Designing an antibody against a cytochrome b5 heme-binding domain

We start with an antibody Fv that sits on its target, a Lactobacillaceae cytochrome b5 heme-binding domain-containing protein, mainly by the heavy chain's CDR-H2 loop. The structures are computed, so every effect on binding is a prediction rather than a measurement.

The target sequence: MALNLTKEELKQYDGKDGHKAYVAIDGTIYDLTDIDAWKGGNHHGLTAGNDLSEQILNAPHKKSVLAKLPVVGQLVD

The starting design: VH: QVQLQQSGPGLVKPSQTLSLTCAISGDSSDFDGYALNWIRQSPSRGLEWLGRIFTFFIEINDYALSVKSRITINPDTSKNQFSLQLNSVTPEDTAVYYCAREGYNDGYGLAIWGQGTLVTVSS VL: DIQMTQSPSSLSASVGDRVTITCRASQTIDDELAWYQQKPGKAPKLLIYANTKLQSGVPSRFSGSGSGTDFTLTISSLQPEDFATYYCQQSDDLTTFGQGTKVEIK

Numbering is sequential along each chain. H: and L: mark the antibody's heavy and light chains, and unprefixed residues belong to the target.

H:F57 nestles among I25, W38, L46, L52, I56, V65 and L69, flanked by H:F56 and H:I58. H:F54 lies against P60, H61 and V65. H:R52 and H:E102 hydrogen-bond to H61, while H:D62 and L:D92 form salt bridges with K68 and K63, respectively.

Round 1. With H:G33→R, H:F57→Y, H:Y108→W and L:S91→R, the design is predicted to bind more weakly than the start. H:F57 had largely greasy surroundings, which may not welcome a hydroxyl, and the other substitutions add bulk near P60 and H61. The variant has no reliable pose, so these are only guesses.

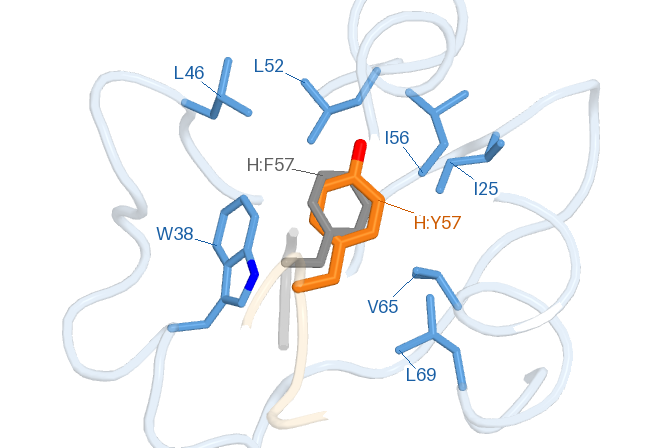
H:F57→Y near I25, W38, L46 and V65, with the old side chain gray, the new one orange and target residues blue. In every panel, a dashed line is a polar contact in that particular model; the text goes by what most predictions agree on, which may be fewer bonds.

Round 2. H:I58→N, H:N61→F and H:E102→S also weaken predicted binding. H:I58 rested against I35, K68 and L69, and H:E102 hydrogen-bonded to H61. Polar asparagine and short serine may serve those roles poorly, but the modeled placement is too uncertain to tell.

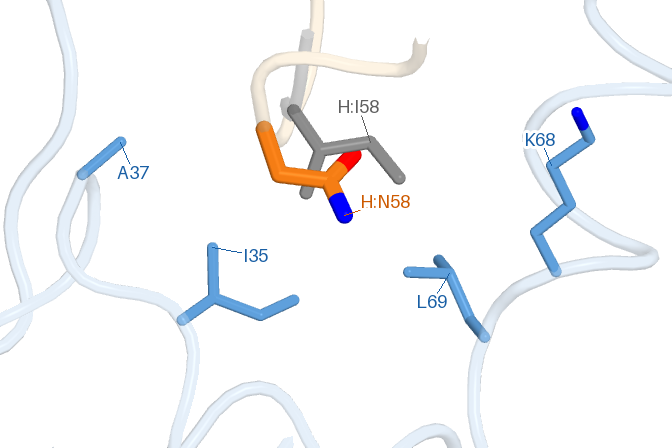
H:I58→N beside I35, A37, K68 and L69.

Round 3. The same positions take H:I58→W, H:N61→D and H:E102→D, and the result is predicted to bind more weakly. Again no dependable pose emerges. Tryptophan may overfill the isoleucine's space, and aspartate keeps the glutamate's charge but may fall short of H61.

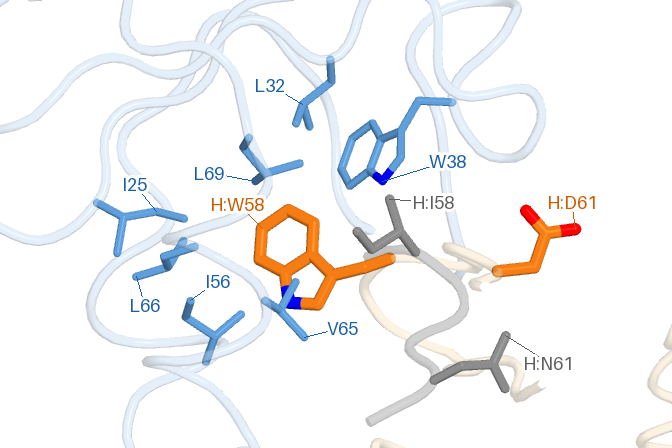
H:I58→W and H:N61→D, shown with I25, W38, V65 and L69.

Round 4. H:N105→G with L:S91→D is predicted to bind more tightly, and this becomes the running best. H:N105 had no steady contact, whereas glycine brushes the stretch from L57 to P60. Its neighbors H:D106 and H:G107 gain backbone-to-backbone hydrogen bonds with A59 and P60, suggesting that flexible glycine lets CDR-H3 settle closer. L:D91 only grazes H61, as serine did, though we cannot separate its contribution.

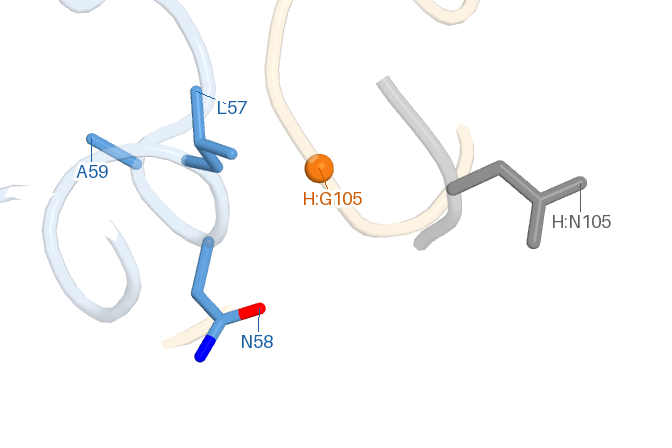
H:N105→G near L57, N58 and A59, with the old binder laid onto the new pose.

Round 5. After H:F56→L, L:D30→S and L:D92→N, predicted binding is far weaker than for the running best. H:F56 covered I56, N58, A59 and V65, and L:D92 paired with K63. A smaller side chain and a lost charge could both matter, though there is no trustworthy pose to inspect.

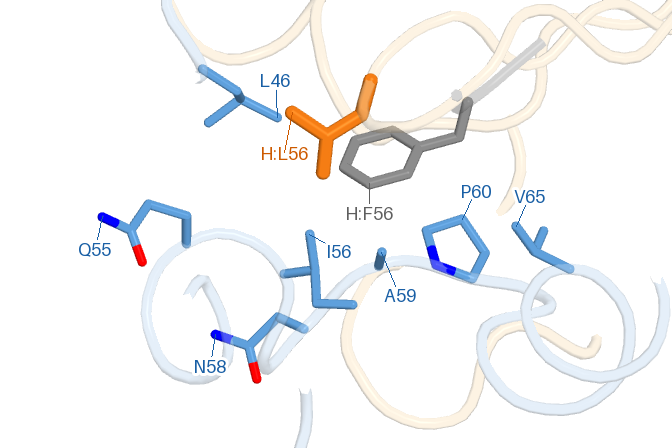
H:F56→L with I56, N58, A59 and V65.

Round 6. The variant carrying H:D32→T, H:F57→Q and H:Y104→K is predicted to bind much more weakly. Its position on the target is unresolved. H:D32 had no steady contact and H:Y104 leaned on N58, but my main suspect is polar glutamine in the hydrophobic pocket that H:F57 filled.

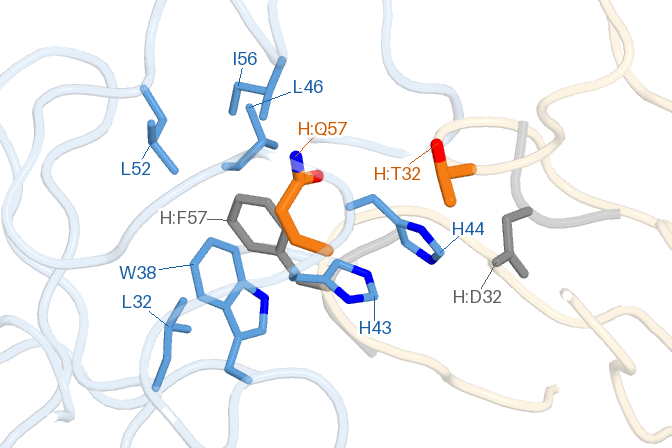
H:F57→Q and H:D32→T, shown with W38, H43, H44 and L46.

Round 7. Together, H:T55→Y, H:F57→L, H:Y104→R and L:D31→N tighten predicted binding, and all are carried forward. Where threonine had no steady contact, H:Y55 lies against H43 and H44 and hydrogen-bonds to H43. H:L57 touches less than phenylalanine did, but stays against W38 and V65, with a backbone hydrogen bond to W38. So this pocket apparently accepts a smaller nonpolar residue. H:R104 gives up the N58 contact, L:N31 stays off the target, and H:G107 loses its bond to P60. The credit belongs to the set.

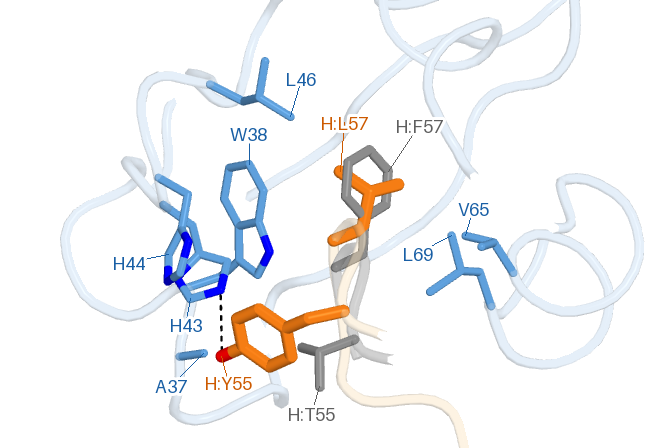
H:F57→L and H:T55→Y among W38, H43, H44 and V65.

Round 8. Combining H:R52→E with L:D92→P gives a design predicted to bind far more weakly. H:R52 lay against H61 and hydrogen-bonded to it, and L:D92 made the salt bridge to K63. Reversing one charge and removing the other plausibly disrupts both contacts, but no convincing pose is available to confirm it.

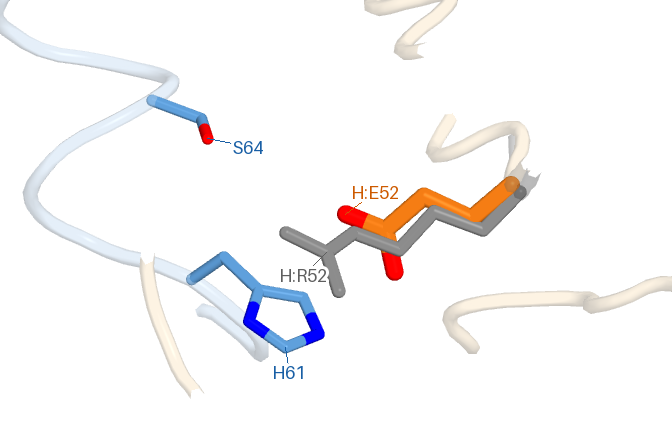
H:R52→E near H61 and S64, with the variant laid onto the earlier design's pose.

Round 9. H:F56→V and H:I60→S leave the antibody predicted to bind more weakly. The phenylalanine spanned L46, Q55, I56, N58 and A59, while valine sits against A59, P60 and V65. H:I60 covered S64, V65 and K68, but serine only skims the latter two. Lost nonpolar surface probably outweighs a new backbone bond from H:G105 to N58.

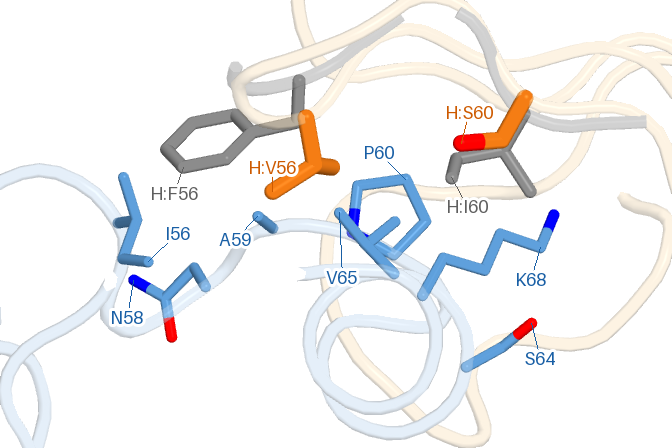
H:F56→V and H:I60→S with I56, A59, V65 and K68.

Round 10. Predicted binding falls sharply with H:F54→D, H:F56→V and H:Y108→G. H:F54 sat firmly on P60, H61, S64 and V65, but aspartate makes only glancing contact, as does H:V56 nearby. H:Y108 had no steady contact by this stage, so the likelier cost is losing both CDR-H2 rings.

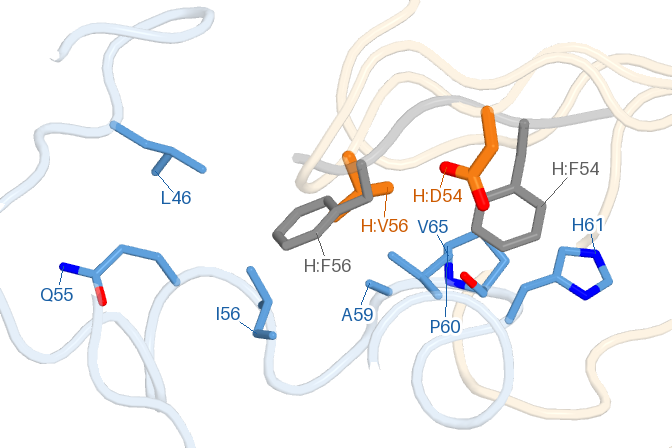
H:F56→V and H:F54→D beside I56, P60, H61 and V65.

Round 11. H:F54→M, H:F56→S and H:D106→L are predicted to make binding much weaker. Methionine holds H61 and V65 but lets go of P60 and S64. Serine trades the ring's broad packing for a backbone hydrogen bond to H43, and H:L106 loses the backbone bond to A59. Flexible or small side chains seem poor replacements for these rings.

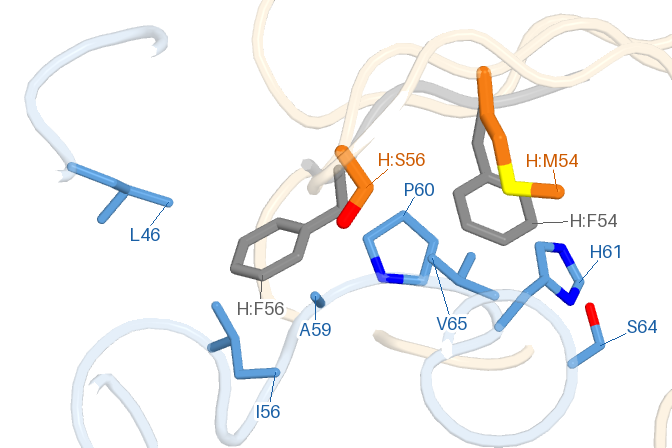
H:F56→S and H:F54→M with L46, I56, H61 and V65.

Round 12. Pairing H:Y34→L with H:F56→V, we get weaker predicted binding. H:Y34 only brushed P60, and leucine makes no steady contact. Valine packs against just A59 and V65, again apparently too short to reach L46 and Q55, and H:F54 slips off P60 and S64.

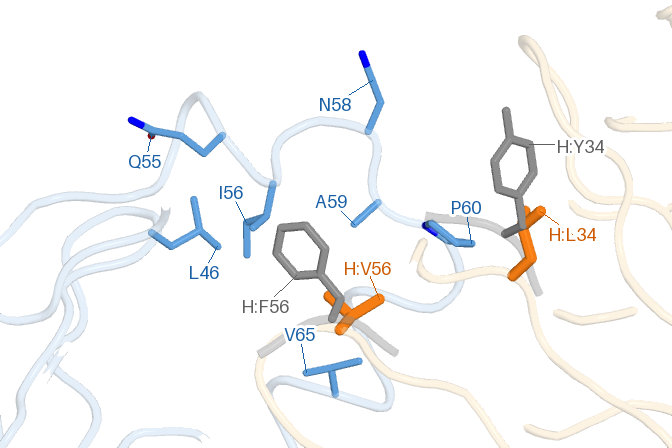
H:F56→V and H:Y34→L, shown with L46, Q55, A59 and P60.

Round 13. A design with H:F54→Y and H:F56→V is predicted to bind more weakly. Tyrosine preserves the packing on P60, H61 and V65. Valine moves to A59, K62 and V65, leaving L46, Q55 and I56, while H:I58 loses K68 and L69. The contacts point more to the valine than to the tyrosine.

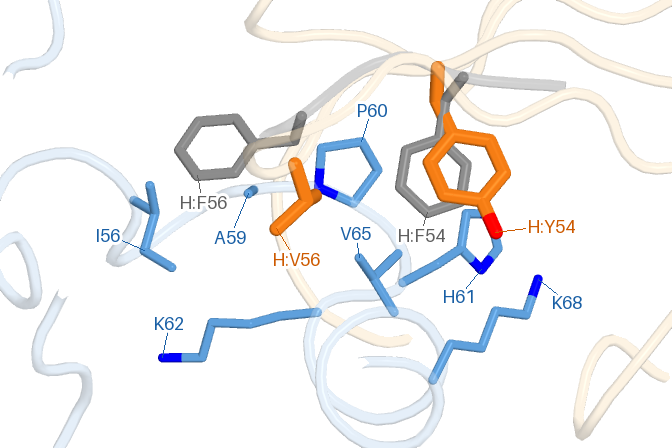
H:F56→V and H:F54→Y near A59, P60, K62 and V65.

Round 14. With H:R52→V and H:F54→D, predicted binding weakens. Valine cannot make arginine's hydrogen bond to H61, and aspartate retains only P60 from the ring's footprint. The pose shifts, and H:I60 comes off S64 and K68. This suggests that the original pair helps set the antibody's orientation.

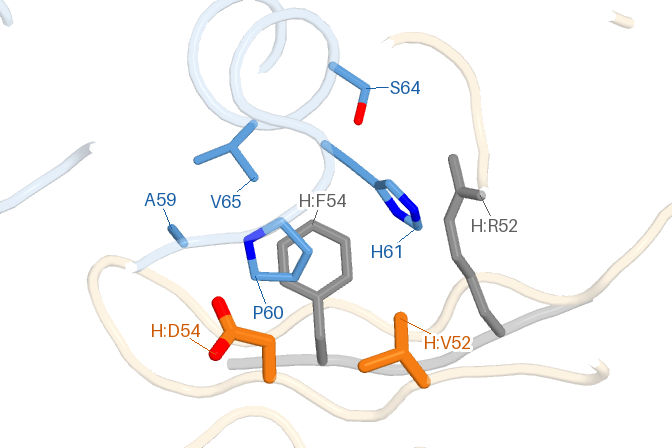
H:F54→D and H:R52→V beside P60, H61 and V65.

Round 15. H:D32→I, H:F54→Y and H:E59→D yield a design predicted to bind more tightly, which becomes the running best. H:E59 had no steady contact, but the shorter aspartate hydrogen-bonds to H43 and H44. H:I32 rests on H44 without the earlier hydrogen bond, and H:Y54 keeps a ring on P60 and V65. H:F56 gains a backbone bond to H43, while H:R52 loses its bond to H61. A better grip on H43 and H44 may explain the gain, though no substitution is tested alone.

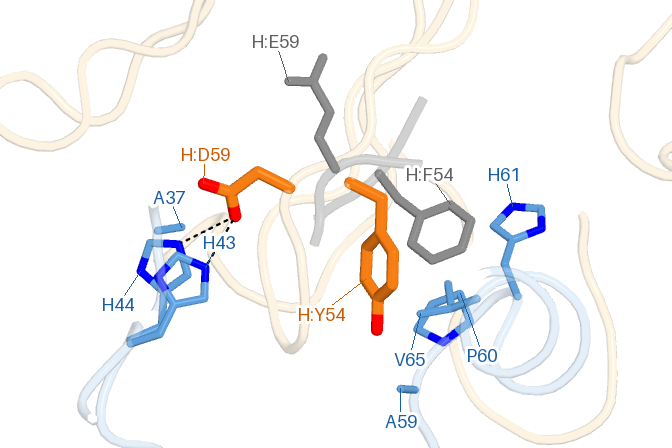
H:F54→Y and H:E59→D with H43, H44, P60 and V65.

The overall best combines the substitutions of rounds 4, 7 and 15. It has a confidently modeled interface and is predicted to bind far more tightly than the start.

The final design: VH: QVQLQQSGPGLVKPSQTLSLTCAISGDSSDFIGYALNWIRQSPSRGLEWLGRIYYFLIDINDYALSVKSRITINPDTSKNQFSLQLNSVTPEDTAVYYCAREGRGDGYGLAIWGQGTLVTVSS VL: DIQMTQSPSSLSASVGDRVTITCRASQTIDNELAWYQQKPGKAPKLLIYANTKLQSGVPSRFSGSGSGTDFTLTISSLQPEDFATYYCQQDDDLTTFGQGTKVEIK

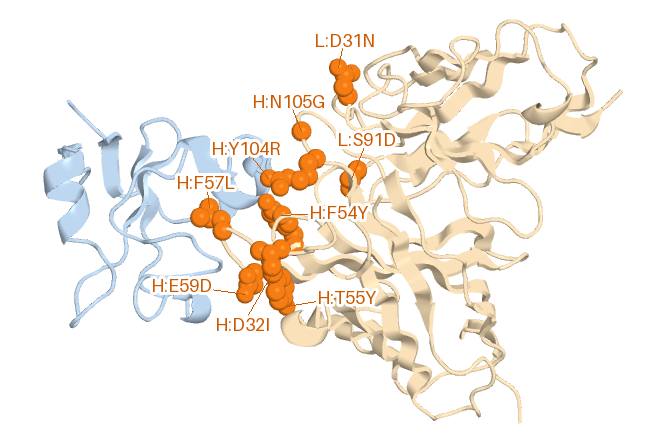
The whole final complex, with the target pale blue, the binder pale orange and side chains that differ from the start as orange spheres.

So what does this target want? Chiefly, the predictions favor a hydrophobic CDR-H2: an aromatic ring at H:54 over P60 and V65, phenylalanine at H:56 across L46, Q55, I56 and A59, leucine or phenylalanine at H:57 near I25 and W38, and isoleucines at H:58 and H:60 toward K68. Around that core, they favor H:D59 hydrogen-bonding to H43 and H44, H:R52 and H:E102 against H61, and glycine at H:105 close to the N58 backbone.

They disfavor shrinking H:F56, putting polar groups at H:57, dropping the ring at H:54, and replacing H:R52 or L:D92. Each of these lessons comes from substitutions made in combination, so hold any single-position rule loosely.